# Side-chain requirements for a nanobody against a DUF3168 domain

A site built largely from small residues offers a binder little to grip, so recognition must draw on close packing and exposed backbone. The DUF3168 domain-containing protein of *Azospirillum doebereinerae* posed this problem, with alanines and a valine lying among polar residues on two helical segments beside a glycine-containing loop.

Target sequence: MRLEAFQDRLHDAGLGTAGIDLFTYAMPSSAIEGVMLRATQTPTPINHEMPGYFPAGSFQLVVRAPDPDSGFTKVQACTVALDIRSETVGGYHVHHCRPRHLPLVSPQADGAGLEFAVTFDVNFSLD

Starting nanobody sequence: EVQLLESGGGLVQPGGSLRLSCAASGRTSGIFTMGWFRQAPGKGREFVATIFWKIDYAYYGDSVKGRFTISRDNSKNTAYLQMNSLRAEDTAVYYCAATRKFRGPLYRESSYDYWGQGTQVTVSS

This is the structural model for those sequences.
Amino acid sequence: MRLEAFQDRLHDAGLGTAGIDLFTYAMPSSAIEGVMLRATQTPTPINHEMPGYFPAGSFQLVVRAPDPDSGFTKVQACTVALDIRSETVGGYHVHHCRPRHLPLVSPQADGAGLEFAVTFDVNFSLD
Amino acid sequence: EVQLLESGGGLVQPGGSLRLSCAASGRTSGIFTMGWFRQAPGKGREFVATIFWKIDYAYYGDSVKGRFTISRDNSKNTAYLQMNSLRAEDTAVYYCAATRKFRGPLYRESSYDYWGQGTQVTVSS
Repeated sequence: MRLEAFQDRLHDAGLGTAGIDLFTYAMPSSAIEGVMLRATQTPTPINHEMPGYFPAGSFQLVVRAPDPDSGFTKVQACTVALDIRSETVGGYHVHHCRPRHLPLVSPQADGAGLEFAVTFDVNFSLD
Repeated sequence: EVQLLESGGGLVQPGGSLRLSCAASGRTSGIFTMGWFRQAPGKGREFVATIFWKIDYAYYGDSVKGRFTISRDNSKNTAYLQMNSLRAEDTAVYYCAATRKFRGPLYRESSYDYWGQGTQVTVSS
């Protein structure tokens, strides 16, 4: 699954600008604020008896923010924009996309702010 | 099924302030965002601001960022646009808009299903 389609959705919701504060796959280690979509460590299974159907896809939303209020607000807004039911997104038919858990919150390495992570479950078909 | 009514427009001097209100009525449950567009004479509608209805996240057009603030009062089903440091180029009819579903770019008028009739804002000396 190409995550750029979901990045475009976040851009369309006013949640960032690609290459400035909205990233896919990698975010600069020096960025103390921004939004990223990245792959999880769990590979999406292929069902060869139902080719083009992927009920167990996933990706991770990562938000860096200077304080808890701005971080939780941004994560919530991104989650609302990524809560998808029966839509076509970037050539994928997304049956659903929804957060797996509440945000995981951790400090950034040098104490400059916070990092928020949410895994999304994606049930999709090739369109 | 959702009706929007703008109020608070009027005549104001440059550098002044004005607050617009947009009251929603009818089936107001499930609003996704509510926002403002404006139309100056002879121009198309320009995106001003929108706010997510269930969270305090606002998105602003570049021409108003830092000067305008959008807010909401869900107990009154009302969105507010606080306009500060007004300029002559802010003269327009301001339209309230709402949608129940995120279907495209929130800065495009085609993403909104419900529209008010507009309120005139005039900035002149």

Residues were numbered sequentially along each chain, not by an antibody scheme. All structures and outcomes were computed predictions, not measurements, and real binding may differ. Each trial mutated the best nanobody so far, termed the reference, and was compared with it.

## 1. Phe102Ser

Phe102, in the binder's CDR3, lay against target Arg9, Asp12, Ala13 and Ala81. The Phe102Ser variant was predicted to be a far worse binder than the reference and was discarded. It could not be placed reliably, probably because serine lacked the nonpolar bulk to cover this patch.

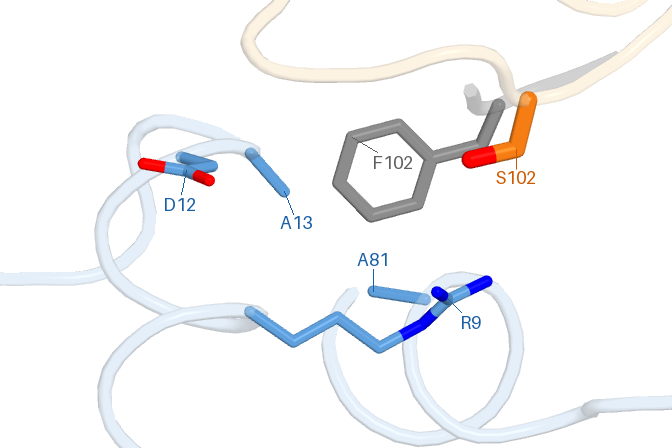
Phe102Ser overlaid on the reference pose, with the old side chain gray, the new one orange, and target Arg9, Asp12, Ala13 and Ala81 blue. In every panel, a dashed line is a polar contact in that particular model; only those that persist from model to model count as bonds in the text.

## 2. Tyr57His/Pro105Tyr

Binder Tyr57, in CDR2, hydrogen-bonded to the target's Gly14 backbone and touched Leu15, Thr73, Lys74 and Ala77; binder Pro105 met target Asp12. Predicted affinity for Tyr57His/Pro105Tyr was severely compromised, and the reference stood. No dependable pose emerged, perhaps through histidine's shorter reach or the loss of proline's rigidity.

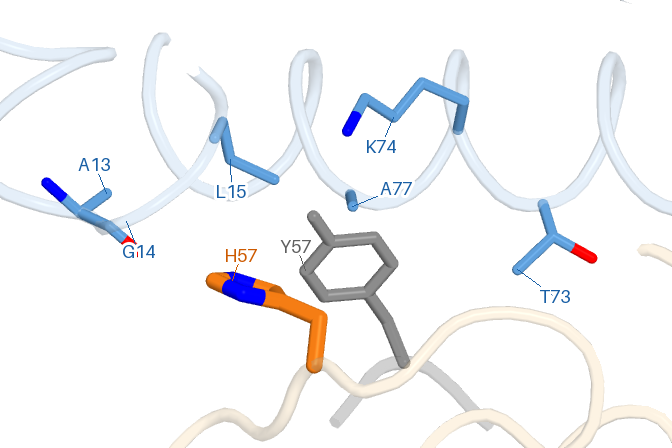
Tyr57His beside target Gly14, Leu15, Thr73, Lys74 and Ala77.

## 3. Tyr107Arg

Tyr107, in CDR3, only grazed target His11 and Asp12. Given Tyr107Arg, binding was expected to improve greatly, and the variant became the reference. Arginine made no persistent target contact, so the contacts did not explain the gain.

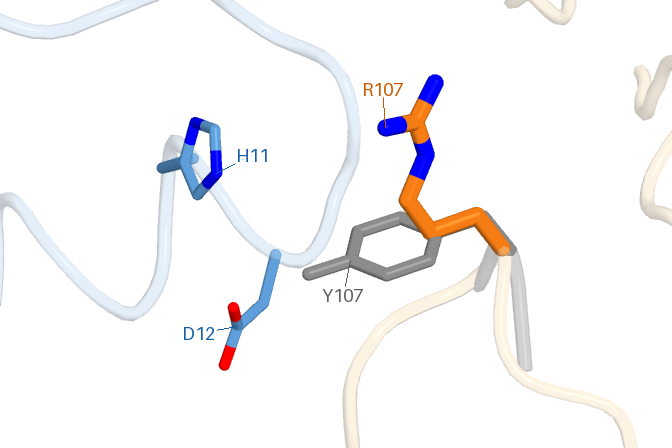
Tyr107Arg near target His11 and Asp12.

## 4. Tyr59Met/Phe102Glu

Tyr59, in CDR2, rested on target Gly14, while binder Phe102 covered the patch around target Asp12. Tyr59Met/Phe102Glu left the modelled hold much looser and was dropped. Placement became uncertain. Glutamate may have been repelled by Asp12, although its effect was not isolated.

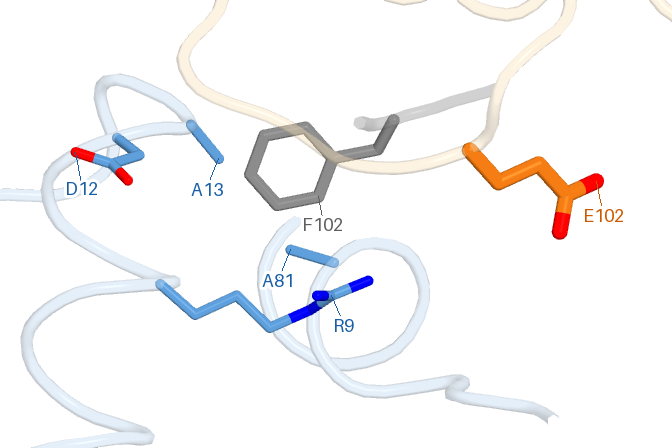
Phe102Glu overlaid on the reference pose, with target Arg9, Asp12, Ala13 and Ala81.

## 5. Phe32Trp/Tyr57Gln

Phe32, in CDR1, touched target Val80, and binder Tyr57 bridged the target's loop and helix. Bearing Phe32Trp/Tyr57Gln, the nanobody was predicted to bind far less strongly, and neither mutation was kept. No clear arrangement emerged; glutamine plausibly could not reproduce the ring's packing.

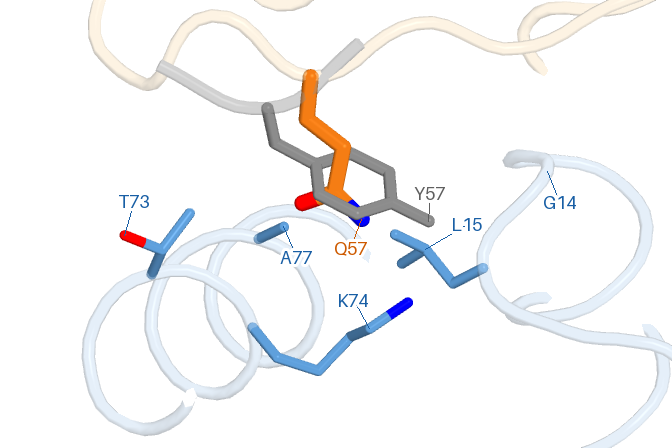
Tyr57Gln among target Gly14, Leu15, Thr73, Lys74 and Ala77.

## 6. Ile55Ser/Tyr57Arg

Ile55, in CDR2, contacted target Thr73, Gln76 and Val80, on the helix also touched by binder Tyr57. Introducing Ile55Ser/Tyr57Arg was expected to weaken binding sharply, so the reference remained. The pose was unreliable, possibly because both polar replacements suited the helix's nonpolar surface poorly.

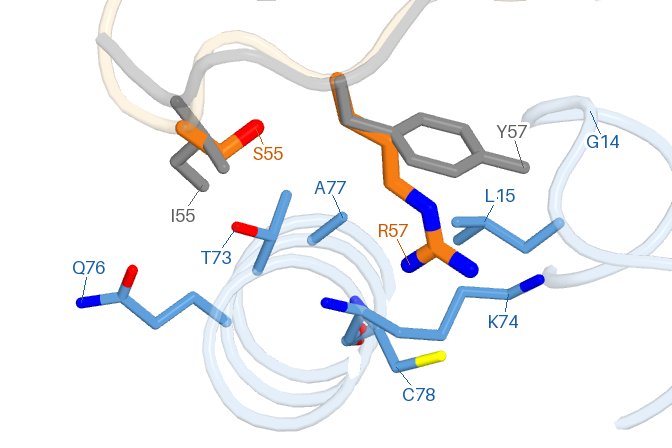
Ile55Ser/Tyr57Arg overlaid on the reference pose, with target Gly14, Thr73, Gln76 and Ala77.

## 7. Phe32Tyr/Tyr59Phe

Binder Phe32 and Tyr59 touched target Val80 and Gly14, respectively. The Phe32Tyr/Tyr59Phe variant was a better predicted binder and became the reference. Tyr32 kept its contact, Phe59 covered target Ala13 as well as Gly14, and binder Phe52 regained contact with Val80. Retaining both rings while exchanging hydroxyls may have refined the packing, though neither mutation could be credited alone.

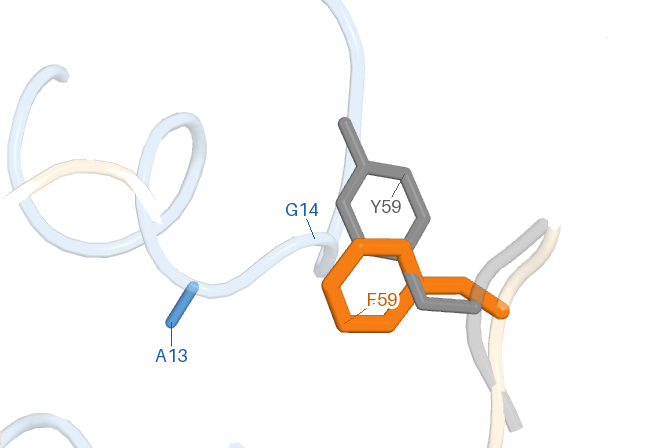
Tyr59Phe beside target Ala13 and Gly14.

## 8. Phe102Val/Leu106Val

Binder Phe102 now touched target Arg9, Asp12 and Ala13. Leu106, also in CDR3, met Ala13 and shared a backbone-to-backbone hydrogen bond with Asp12. Computed affinity for Phe102Val/Leu106Val fell steeply, and the pair was rejected. No trustworthy pose remained; the short, β-branched valines may have lost reach or distorted the loop.

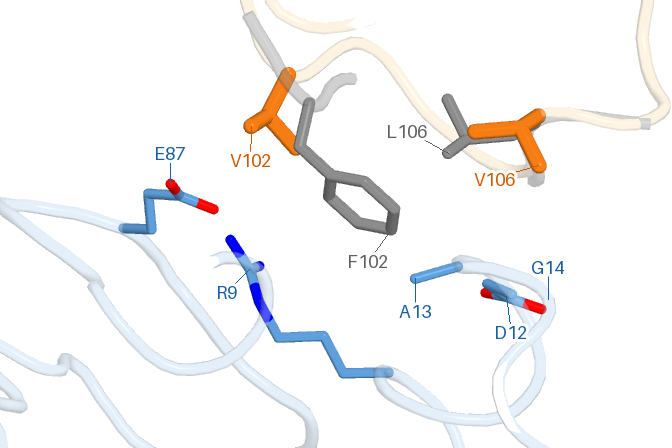
Phe102Val/Leu106Val overlaid on the reference pose, with target Arg9, Asp12, Ala13 and Gly14.

## 9. Phe52Tyr/Arg100Thr

Phe52, in CDR2, lay against target Ala77 and Val80, whereas Arg100, in CDR3, had no stable target contact. Given Phe52Tyr/Arg100Thr, improved binding was expected, and both were carried forward. Tyr52 lost Ala77 but kept Val80 and hydrogen-bonded to the target's Ala13 backbone. That bond plausibly helped, although Thr100, still without steady contact, could have acted indirectly.

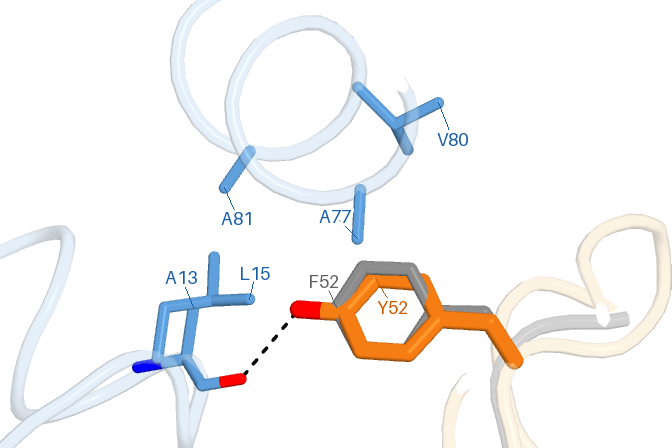
Phe52Tyr with target Ala13, Leu15, Ala77, Val80 and Ala81.

## 10. Tyr57Phe/Phe102Asp

Binder Tyr57 bonded to target Gly14, and binder Phe102 adjoined target Asp12. Tyr57Phe/Phe102Asp left the predicted hold far looser and was set aside. The variant had no well-defined placement, which could reflect the missing hydroxyl, a carboxylate near Asp12, or both.

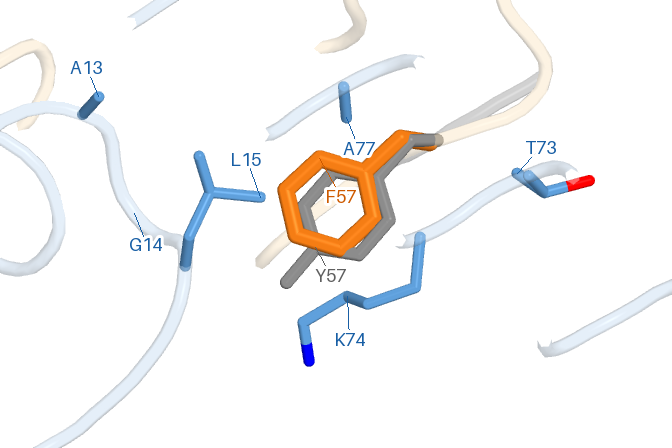
Tyr57Phe overlaid on the reference pose, with target Gly14, Leu15, Thr73, Lys74 and Ala77.

## 11. Leu106Tyr

Binder Leu106 sat against target Ala13 while pairing with the Asp12 backbone. Bearing Leu106Tyr, the nanobody was modelled to bind much less strongly, so leucine stayed. No reliable complex was obtained; the larger ring perhaps prevented the backbones from approaching.

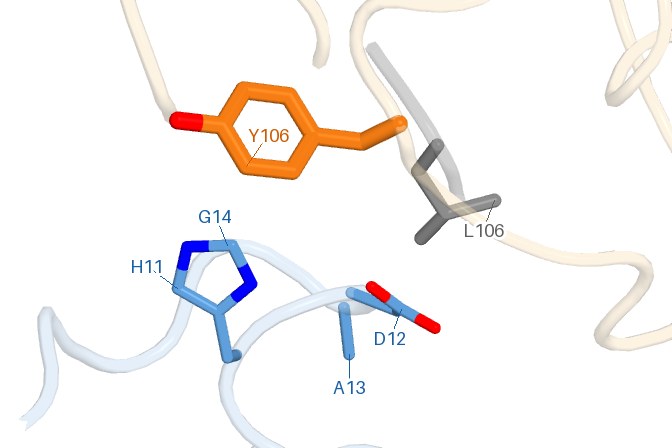
Leu106Tyr near target His11, Asp12, Ala13 and Gly14.

## 12. Ile55Glu/Phe102Tyr

Binder Ile55 touched target Gln76 and Val80, and binder Phe102 covered target Arg9, Asp12 and Ala13. Introducing Ile55Glu/Phe102Tyr was predicted to weaken binding greatly, and the reference was retained. The pose was unresolved. Either mutation may have buried a polar group without a partner.

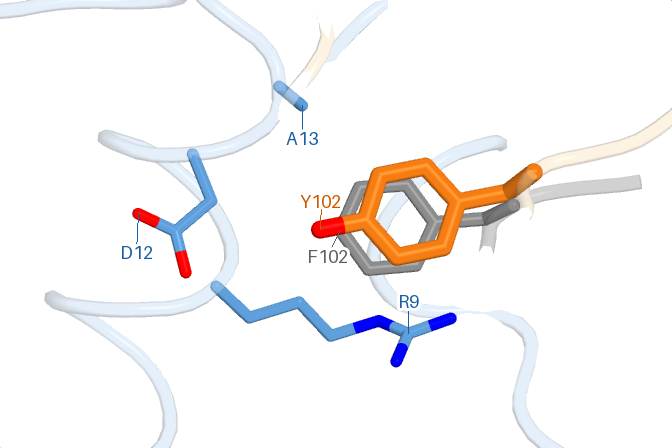
Phe102Tyr beside target Arg9, Asp12 and Ala13.

## 13. Tyr32Trp/Ile55Leu

Binder Tyr32 and Ile55 both contacted target Val80. The Tyr32Trp/Ile55Leu variant was a worse predicted binder and was not adopted. Trp32 added target Ala13, while Leu55 kept target Gln76 but exchanged Val80 for Ala77. Binder Tyr52 made the same exchange, and binder Phe102 lost Ala13, suggesting that the new shapes displaced their neighbours.

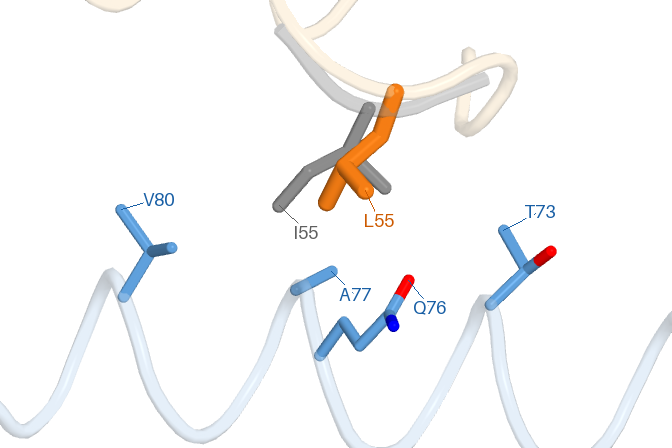
Ile55Leu with target Thr73, Gln76, Ala77 and Val80.

## 14. Tyr57Thr

Binder Tyr57 spanned the target from Gly14 and Leu15 to Thr73, Lys74 and Ala77. Given Tyr57Thr, greatly diminished binding was expected, and tyrosine was kept. The variant could not be positioned with confidence. This single mutation implicated position 57 directly, threonine probably being too short to bridge loop and helix.

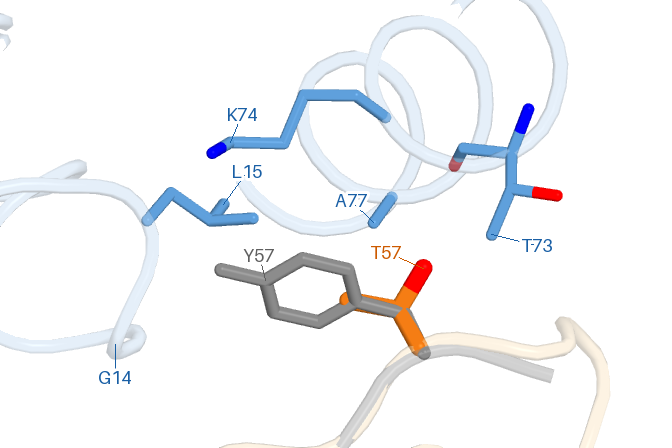
Tyr57Thr overlaid on the reference pose, with target Gly14, Leu15, Thr73, Lys74 and Ala77.

## 15. Lys54Ser/Lys101Gly

Neither Lys54 in CDR2 nor Lys101 in CDR3 touched the target consistently. Lys54Ser/Lys101Gly left the predicted hold about as it was, and the reference was unchanged. Ser54 brushed target Val80, Gly101 made no lasting contact, and binder Ile55 gained target Ala77. Both lysines therefore seemed peripheral.

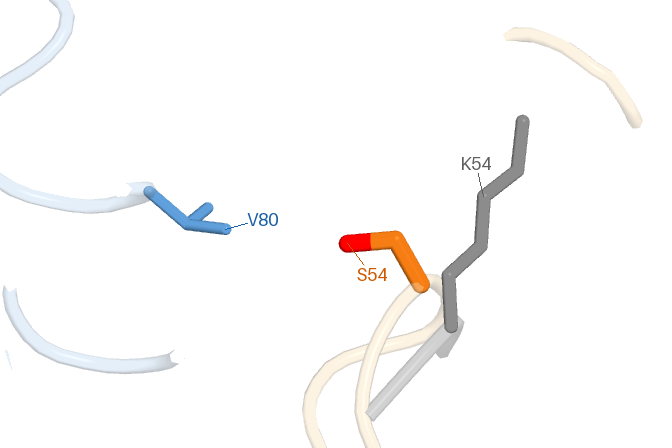
Lys54Ser near target Val80.

## 16. Tyr32Val/Tyr52Leu

Binder Tyr32 and Tyr52 both met target Val80, the latter also bonding to target Ala13. Bearing Tyr32Val/Tyr52Leu, the nanobody was expected to bind far less strongly, and the pair was discarded. Its placement was uncertain, plausibly because two rings and a hydrogen bond were removed together.

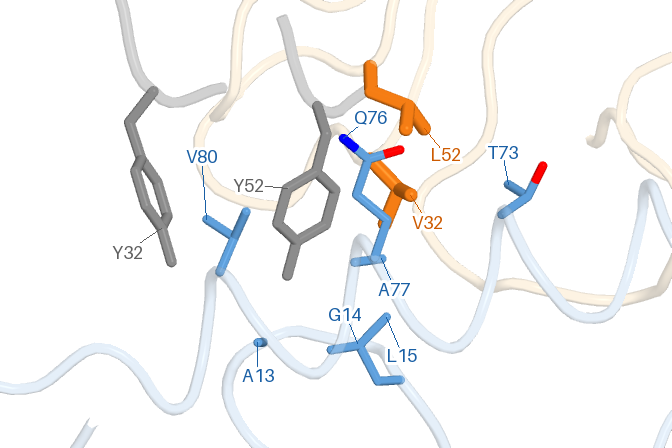
Tyr32Val/Tyr52Leu with target Ala13, Gln76, Ala77 and Val80.

## 17. Tyr57Met/Arg107Leu

Binder Tyr57 bonded to target Gly14, while binder Arg107 now lightly touched target His11 and Gly14. Introducing Tyr57Met/Arg107Leu was predicted to weaken binding severely, and neither was retained. No dependable pose emerged. Methionine lacked both ring and hydroxyl, but losing the previously favourable arginine may also have mattered.

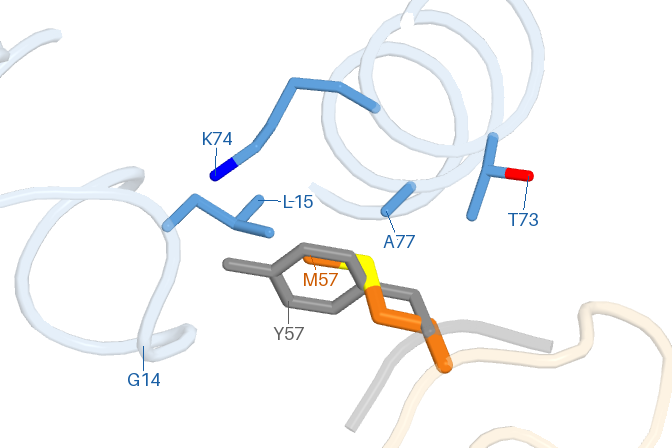
Tyr57Met among target Gly14, Leu15, Thr73, Lys74 and Ala77.

## 18. Tyr32Arg/Phe102Leu

Binder Tyr32 rested on target Val80, and binder Phe102 on target Arg9, Asp12 and Ala13. The Tyr32Arg/Phe102Leu variant was a worse predicted binder and was rejected. Arg32 had no steady contact; Leu102 made a backbone hydrogen bond to Arg9 and shifted onto target Val80 and Ala81, while binder Tyr52 gained target Ala77. This repacking apparently did not compensate for the two lost rings.

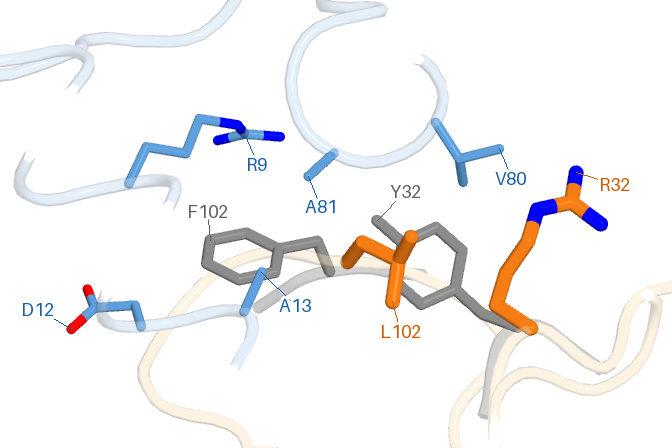
Tyr32Arg/Phe102Leu with target Arg9, Asp12, Ala13, Val80 and Ala81.

## The resulting design

The best design carried Phe32Tyr/Phe52Tyr/Tyr59Phe/Arg100Thr/Tyr107Arg. It was predicted to bind far better than the starting nanobody, through a confidently modelled interface.

Final sequence: EVQLLESGGGLVQPGGSLRLSCAASGRTSGIYTMGWFRQAPGKGREFVATIYWKIDYAFYGDSVKGRFTISRDNSKNTAYLQMNSLRAEDTAVYYCAATTKFRGPLRRESSYDYWGQGTQVTVSS

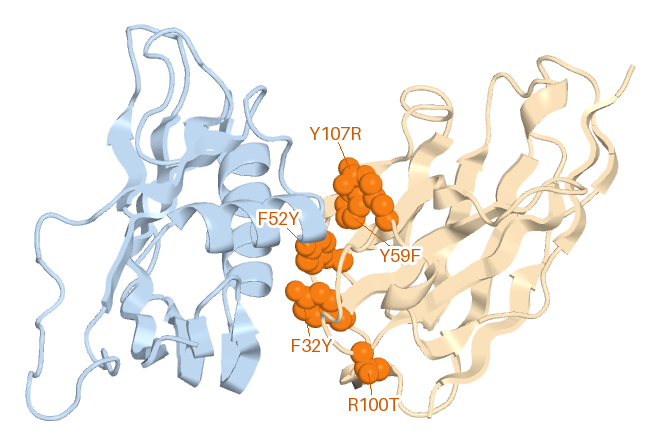
The final complex, with the target pale blue, the binder pale orange, and side chains differing from the start as orange spheres.

The predictions favoured a binder that covered small target residues with nonpolar surfaces and hydrogen-bonded to the adjacent backbone. In CDR2, this meant tyrosines at 57 and 52, bonding to target Gly14 and Ala13 respectively, phenylalanine at 59 over the same residues, and isoleucine at 55 against target Gln76 and Val80. CDR1 supplied a further ring, Tyr32, on Val80. In CDR3, the preferred arrangement placed Phe102, Pro105 and Leu106 around target Asp12, with arginine at 107 despite its scant contact.

Single mutations supported binder Tyr57, Phe102, Leu106 and Arg107; the other preferences rested on paired changes and were less certain. The predictions argued against shortening binder residues 57 or 102 and against a bulky ring at 106. More tentatively, they disfavoured polar or acidic groups at 55 and 102 and the loss of aromatic rings at 32 and 52.